The target is a LuxR C-terminal-related transcriptional regulator from Klebsiella quasipneumoniae.

Target sequence: PPADKLYIAIPDSYNLTRKETFLISLLMGGMPLCHVASTMQLTIKRVYYYRSRVLSKLAVKNNVELVTKVQGMVLRHYRQETGHEIVSLR

Starting binder sequence: SSEEEAIELLNKLMKEIAEEEKDPTLTQFLKGKVIPPELARKVKRVARRAVREMKKASEEEKEEIKRKAKEELRKLLKKFIKEVNEED

Folding the sequences together gives this model.
């Protein structure tokens, strides 16, 4: 499936910082928040801070919506990069 | 097209890096398959250059070109992680 590709780019228009994008990458890989904290060398409070900013910037309410939105970006990016048929978001 | 070829090469090399890498931070980062736009532009540039060089190369030269591209990608990925973890 397209989600198995190793990379996608989140559009610049979201103005995500490097920390925020790193956090998204770890969450998309299924990493629990306590492991995210150790991996990013942050306190858990700092991880919640960055997650809150990501949710706000992507205009999503929770992790489920975050994952769904990013997966949608993966699918759209995959089709644009490979030339496969374009499927509009509904 | 040459862009499609670059994307295919990039995905192949990134998969190889993820499979070979012993640093758990880099492997966990790659597992998520999401990278920032600035890093994406840099890694795509490496892949495009490698594809152009391979079109002019023998089979033996192609393997060396791929090896060099993979090492350059590895350096870019490690640099990104180092810089992110050093930010305040």
């Amino acid at each position: 499936p397209p989600a198995d590709k190793l990379y996608i780019a989140i559009p610049d228009s979201y103005n995500l910082t490097r920390k925020e994008t790193f956090l998204i990458s770890l969450l998309m890989g299924g990493m629990p928040l306590c492991h995210v904290a150790s991996t990013m060398q942050l306190t858990i409070k700092r991880v919640y801070y960055y997650r809150s900013r990501v949710l706000s910037k992507l205009a999503v309410k929770n992790n489920v919506e975050l994952v769904t939105k990013v997966q949608g970006m993966v699918l759209r990016h995959y089709r644009q990069e490979t030339g496969h048929e374009i499927v509009s978001l509904r | 097209s040459s862009e499609e070829e670059a994307i295919e090469l990039l995905n192949k090399l990134m998969k190889e890096i993820a499979e070979e890498e012993k640093d758990p931070t880099l492997t966990q980062f790659l597992k998520g398959k999401v990278i920032p736009p600035e890093l994406a532009r840099k890694v795509k540039r490496v892949a495009r250059r490698a594809v152009r060089e391979m079109k002019k190369a023998s089979e033996e030269e192609k393997e060396e070109i791929k090896r060099k591209a993979k090492e350059e990608l590895r350096k870019l990925l490690k640099k990104f992680i180092k810089e992110v973890n050093e930010e305040d």

All structures and outcomes here come from computer prediction, and none has been confirmed by experiment.

## Mutant 1: positions 36 and 44

The binder mutations are P36->Q and K44->W. P36, in the loop after helix 2, rests on target T21, while K44, in helix 3, forms a salt bridge with target E81. The pair is predicted to diminish binding, so the starting design stays. Q36 touches target T21 and R18, and W44 trades the bridge for contact with target I86. A more flexible loop or a poorly fitting ring could be responsible.

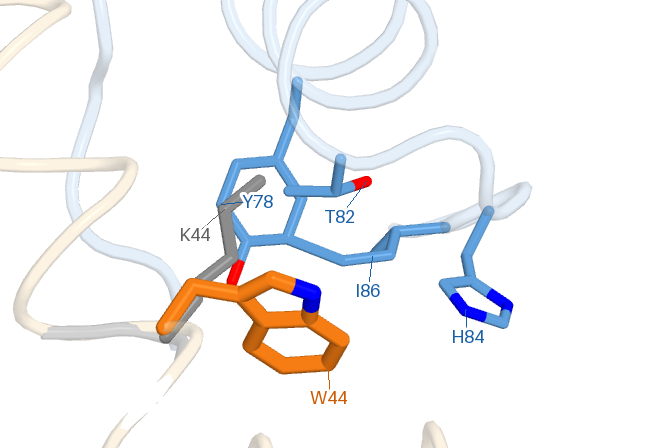
K44->W near target Y78, T82, H84 and I86, with the old binder overlaid on the new pose, the old side chain gray, the new one orange and target residues blue. Each close-up shows one of several predicted models, with close polar atoms joined by dashes; the discussion ignores those that don't recur across predictions.

## Mutant 2: positions 28 and 33

This mutant combines Q28->N in helix 2 with K33->I in the following loop. Q28 lies against target M31. K33 contacts target D4 and L6, hydrogen-bonds to the D4 backbone, and pairs its own backbone with target I8. The calculation disfavors the mutant. N28 still reaches target M31, and I33 keeps the backbone pairing, but its side chain meets target V74 instead. Losing hold of the target's N-terminal segment may be the cost.

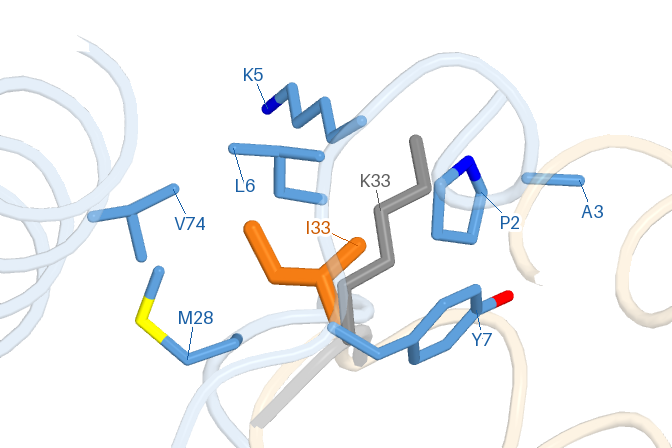
K33->I with target K5, L6, Y7, M28 and V74.

## Mutant 3: positions 33 and 84

K33->L replaces the same lysine, this time alongside V84->Y. In helix 4, V84 nestles among target R18, K19 and F22, with a backbone hydrogen bond to K19. This mutant is predicted to bind far more weakly and is dropped. No reliable pose emerges, so its contacts cannot be read. Tyrosine may be too large for the valine's site, though the leucine could also contribute.

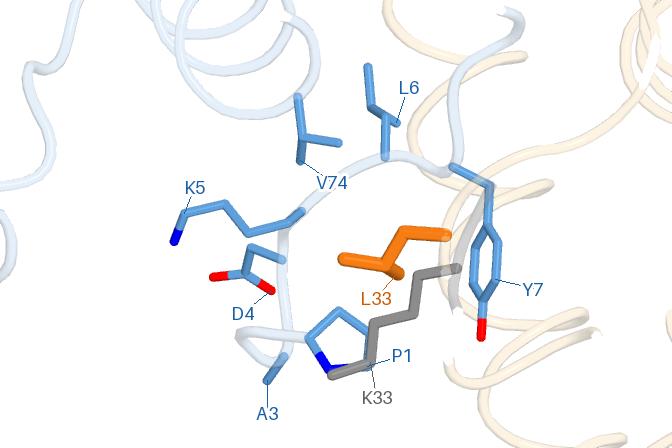
K33->L with target D4, K5, L6, Y7 and V74.

## Mutant 4: positions 3 and 41

E3->K reverses a helix 1 charge that sits near the similarly charged target E81. R41->N removes a helix 3 arginine that forms a salt bridge with target D12. The pair is predicted to be harmless but no help, and is not kept. K3 only grazes target E81, and N41 has no stable partner. Either relieved repulsion offsets the lost bridge, or neither charge matters much.

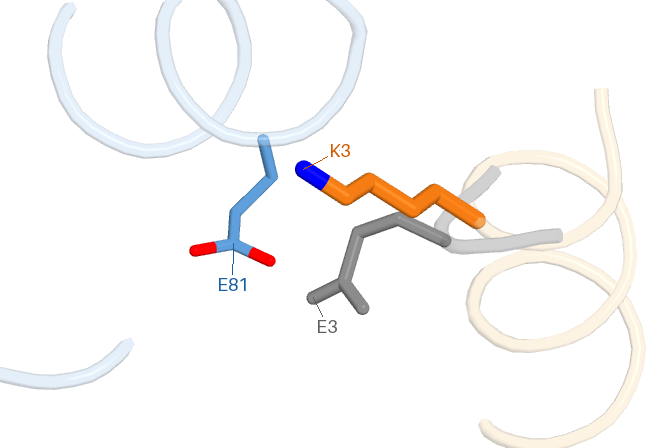
E3->K beside target E81.

## Mutant 5: positions 14 and 36

M14->T shortens a helix 1 side chain that lies on target L6, and P36->T replaces the proline against target T21. The score is essentially unchanged, and the starting design remains. T14 loses steady contact, while T36 touches target R18 and T21. Neither original side chain appears essential, which hints that proline loss alone does not explain mutant 1.

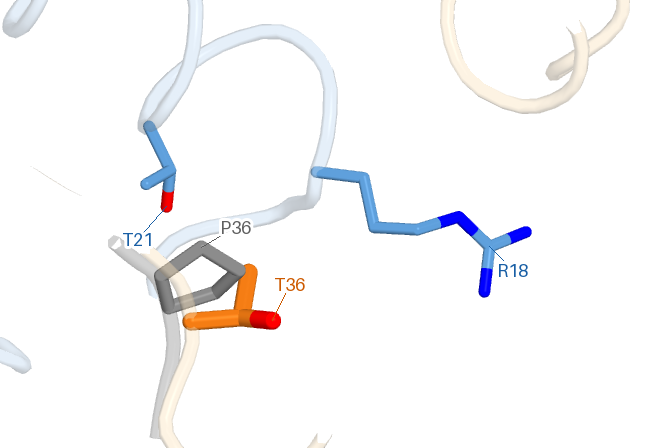
P36->T with target R18 and T21.

## Mutant 6: positions 10 and 32

L10->A trims a helix 1 residue with no steady target contact. G32->Y adds a ring at the end of helix 2, where glycine skims target S25, M28 and G29. The mutant is inferior by the score. Y32 lies along target G29 through P32 and makes a backbone hydrogen bond with target K5, but binder V34 loses target I10 and binder P37 loses target D12. The ring may displace the loop, although the alanine could also weaken the binder's core.

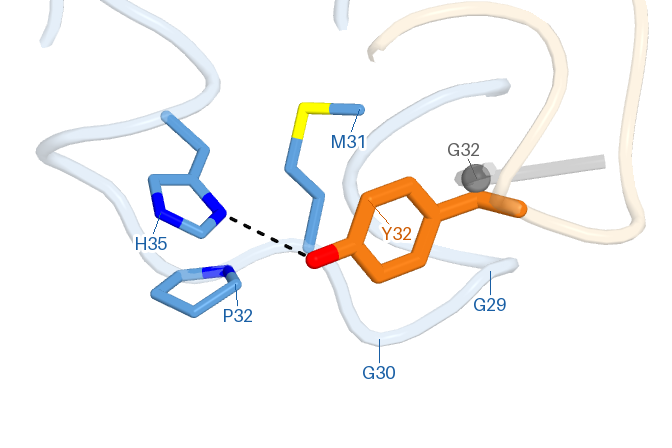
G32->Y near target G29, G30, M31, P32 and H35, with the old binder overlaid on the new pose.

## Mutant 7: positions 34 and 88

The mutations are V34->P and D88->S. Loop residue V34 sits among target I8, I10, I24, S25 and M28, with a backbone hydrogen bond to S25. The terminal D88 brushes target R46 and Y50. Predicted binding stays about level, so neither is adopted. P34 keeps the hydrogen bond and contacts target I10, M28 and V74, while S88 has no regular partner. This largely nonpolar site seems to accept another compact hydrophobic residue.

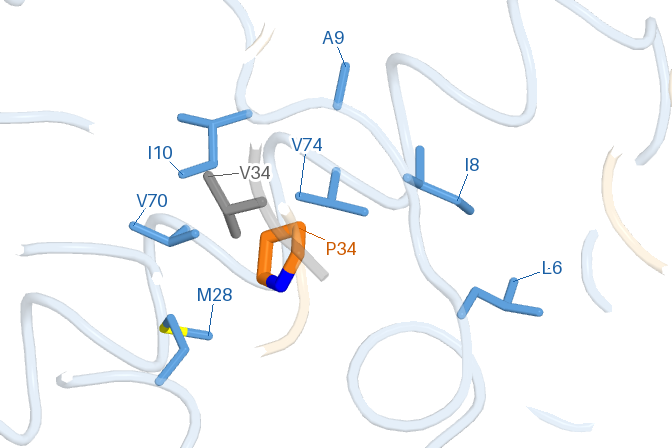
V34->P among target I8, I10, M28, V70 and V74.

## Mutant 8: positions 29 and 84

F29->Y adds a hydroxyl to the helix 2 ring lying on target F22 and S25. V84->I enlarges the valine held by target R18, K19 and F22. The calculation strongly disfavors the pair, and no dependable pose is found. Both positions meet target F22, so added bulk may crowd that patch, but the two effects cannot be separated.

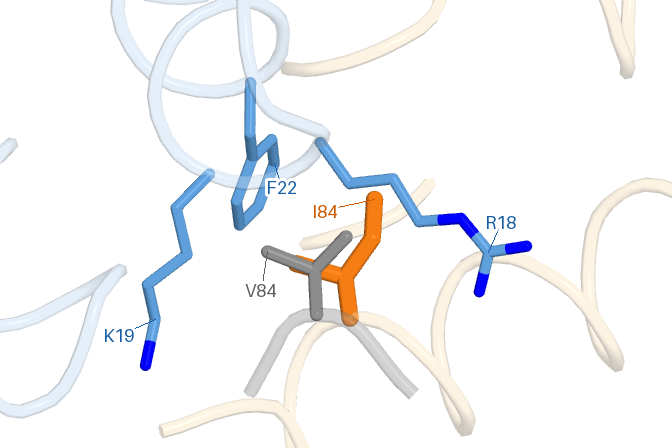
V84->I with target R18, K19 and F22.

## Mutant 9: positions 44 and 84

K44->I replaces the salt-bridge partner of target E81, and V84->Q puts a polar side chain against target R18, K19 and F22. Binding is predicted to be weaker, leaving the starting design ahead. I44 makes no lasting contact. Q84 retains target F22 and the backbone hydrogen bond, but no longer lies against the R18 and K19 side chains. Glutamine probably fills this site less snugly than valine, and the missing bridge may add to the loss.

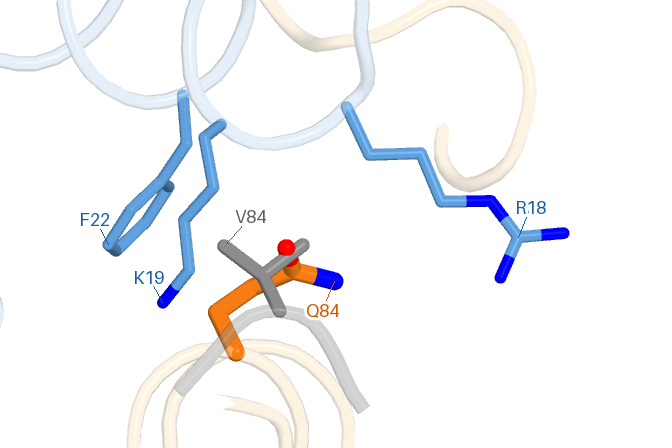
V84->Q with target R18, K19 and F22.

## Mutant 10: positions 8 and 83

E8->L changes a helix 1 residue with no steady target contact, and E83->L changes a helix 4 residue that forms a salt bridge with target R18. Together they are predicted to boost binding, and this becomes the best design so far. L8 remains off the interface. L83 lies against target R18, and binder E87 gains a hydrogen bond to that arginine's backbone. Arginine's carbon stem may suit a nonpolar neighbor, especially with E87 available to pair with its charge, though L8 could help indirectly.

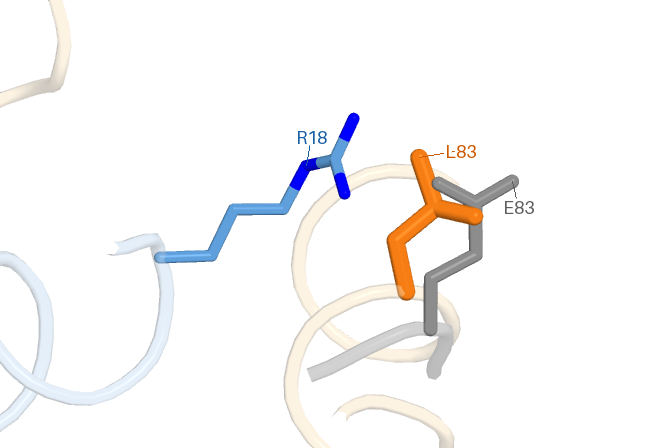
E83->L beside target R18.

## Mutant 11: positions 37 and 44

Both P37->N and K44->M fall in helix 3. In the best design so far, P37 contacts target A9 and D12, and K44 still pairs with target E81. The calculation finds little difference, and neither is carried forward. N37 keeps target D12, while M44 has no steady contact. The bridge thus looks dispensable, so its loss is unlikely to explain mutants 1 and 9 by itself.

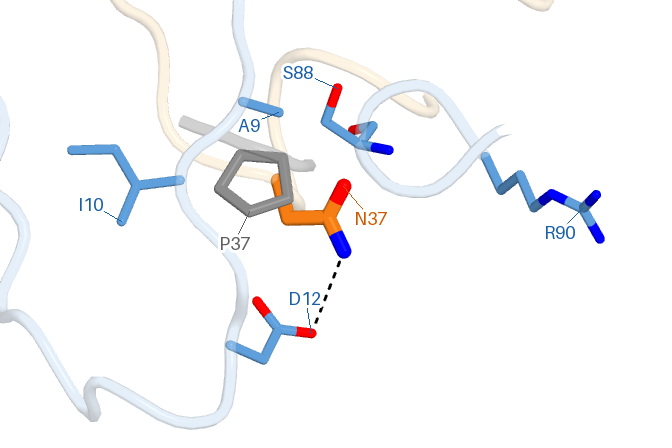
P37->N with target A9, I10, D12, S88 and R90.

## Mutant 12: positions 15 and 28

K15->R alters a helix 1 residue without a stable target partner, and Q28->K replaces the glutamine on target M31. This mutant is superior by the score, and both mutations join the best design so far. R15 lightly touches target K5 and Y7, and K28 stays on target M31. Lysine's long carbon chain may suit methionine better than glutamine or the asparagine of mutant 2, but the contacts change too little to explain the gain.

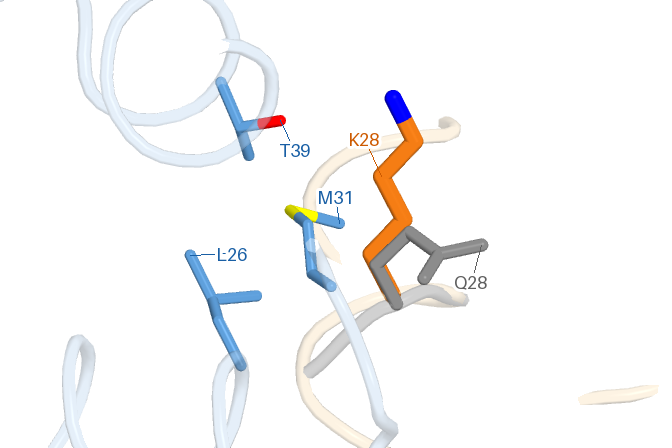
Q28->K with target L26, M31 and T39.

## Mutant 13: positions 7 and 84

I7->N makes a helix 1 residue polar where it grazes target L6, E81 and T82. V84->I again enlarges the valine among target R18, K19 and F22. The pair is predicted to be very harmful and is discarded. N7 brushes only target L6. I84 keeps the valine's contacts, but binder I81 loses target F22. Since isoleucine also appears in mutant 8, even one extra carbon may disturb helix 4's fit, though N7 could instead be destabilizing helix 1.

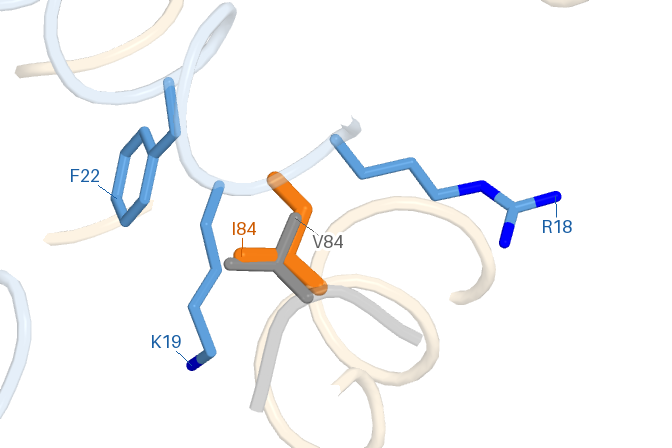
V84->I among target R18, K19 and F22.

## Mutant 14: positions 32 and 80

G32->V adds a branched side chain where glycine skims target S25, M28 and G29. F80->W enlarges the helix 4 ring resting on target R18. Predicted binding falls sharply, so both are left behind. V32 presses on target S25, binder F29 loses its backbone hydrogen bond to that serine, and W80 hardly reaches target R18. Binder N11 also loses contact with target L6 and a hydrogen bond to the target Y7 backbone. As in mutant 6, a side chain at 32 may hinder close approach, and the larger ring may fit poorly too.

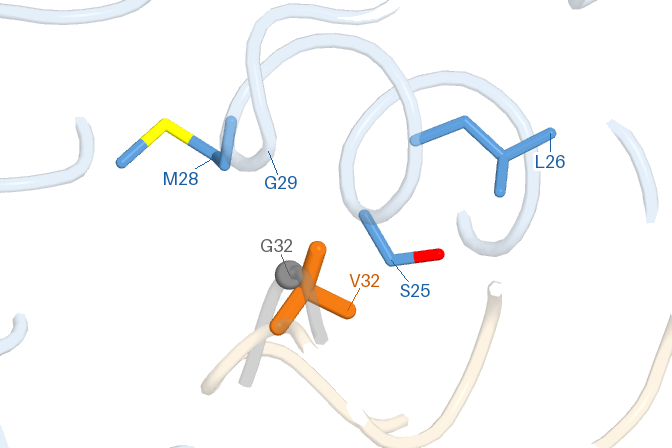
G32->V with target S25, L26, M28 and G29.

## Mutant 15: positions 14 and 33

The mutations are M14->L and K33->F. In the best design so far, both old side chains lie on target Y7, and K33 pairs its backbone with target I8. The mutant is predicted to bind more tightly, and both are kept. L14 only brushes target L6. F33 preserves the backbone pairing and covers target L6 and Y7, while binder V34, P37 and A40 gain target I24, I10 and Y7, respectively. Binder N11 and L30 lose hydrogen bonds with target Y7, so improved nonpolar packing plausibly outweighs those losses.

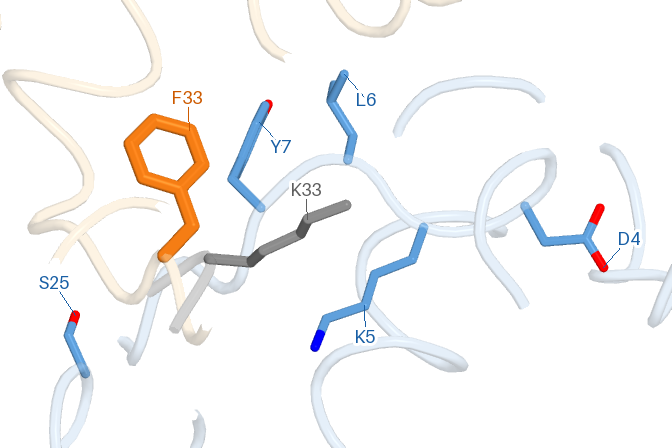
K33->F with target D4, K5, L6, Y7 and S25.

## Mutant 16: positions 4 and 80

E4->D shortens a helix 1 residue that just reaches target H84, and F80->K replaces the ring on target R18. The result is far inferior by the score, with no trustworthy pose, and is set aside. The lysine is the likelier cause, since it removes aromatic packing and brings a positive charge close to the arginine.

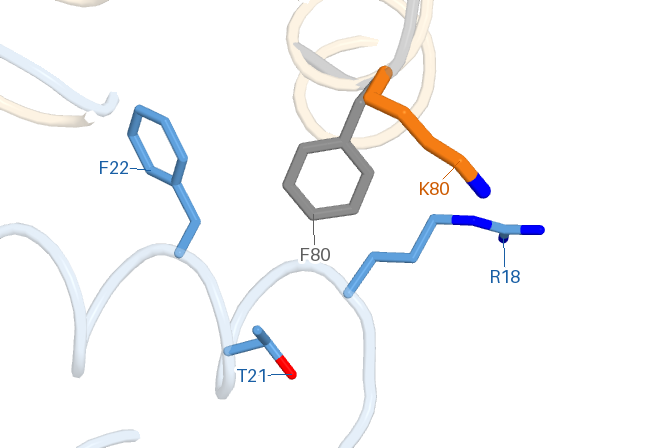
F80->K near target R18, T21 and F22, with the mutant overlaid on the earlier design's pose.

## Mutant 17: positions 33 and 85

F33->I replaces the ring on target L6 and Y7, and N85->R lengthens a helix 4 residue that grazes target K19. The pair is predicted to diminish binding and is not kept. R85 only skims target K19 and Q41. I33 keeps target Y7 and the backbone pairing but exchanges target L6 for K5 and V74. Binder I7, V34 and P37 lose target L6, M28 and I10, respectively. Along with mutants 2 and 3, this suggests that hydrophobicity alone is not enough at 33.

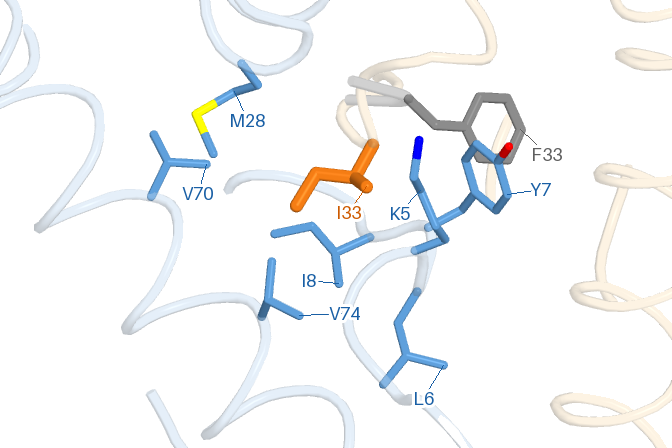
F33->I with target K5, L6, Y7, I8, M28 and V74.

## What the predictions favor

The best design overall is mutant 15, which carries E8->L, M14->L, K15->R, Q28->K, K33->F and E83->L and is predicted to bind far more tightly than the start.

Final binder sequence: SSEEEAILLLNKLLREIAEEEKDPTLTKFLKGFVIPPELARKVKRVARRAVREMKKASEEEKEEIKRKAKEELRKLLKKFIKLVNEED

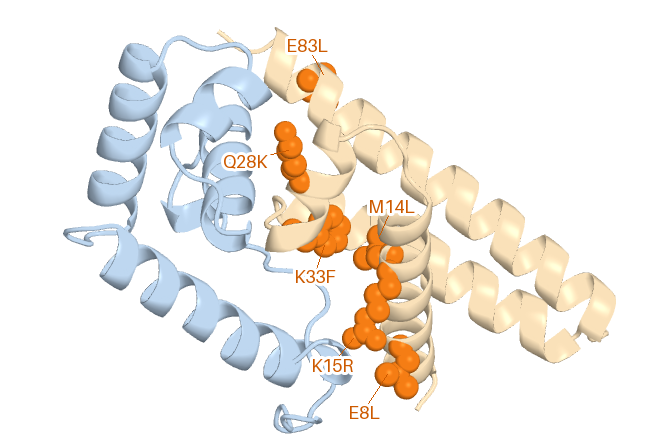
The whole final complex, with the target pale blue, the binder pale orange and side chains that differ from the start as orange spheres.

Mutations always come in pairs, so individual preferences are inferences. Around target L6, Y7 and I8, the predictions favor an aromatic ring at binder 33, a compact nonpolar residue at 34, and backbone pairing from 33 and 35. Binder I7, L10, N11 and A40 add packing there. Along helix 2, they favor glycine at binder 32, F29 against target F22, and a long side chain at 28, where the final lysine lies on target M31 and hydrogen-bonds to target T39.

Around target R18, K19 and F22, they favor nonpolar packing from binder F80, I81, L83 and V84, with E87 supplying the salt bridge to R18. The salt bridges from binder 41 and 44 appear less important. The mutations to avoid, judging by these predictions, are larger residues at binder 32 or 84, isoleucine or leucine at 33, and tryptophan or lysine at 80.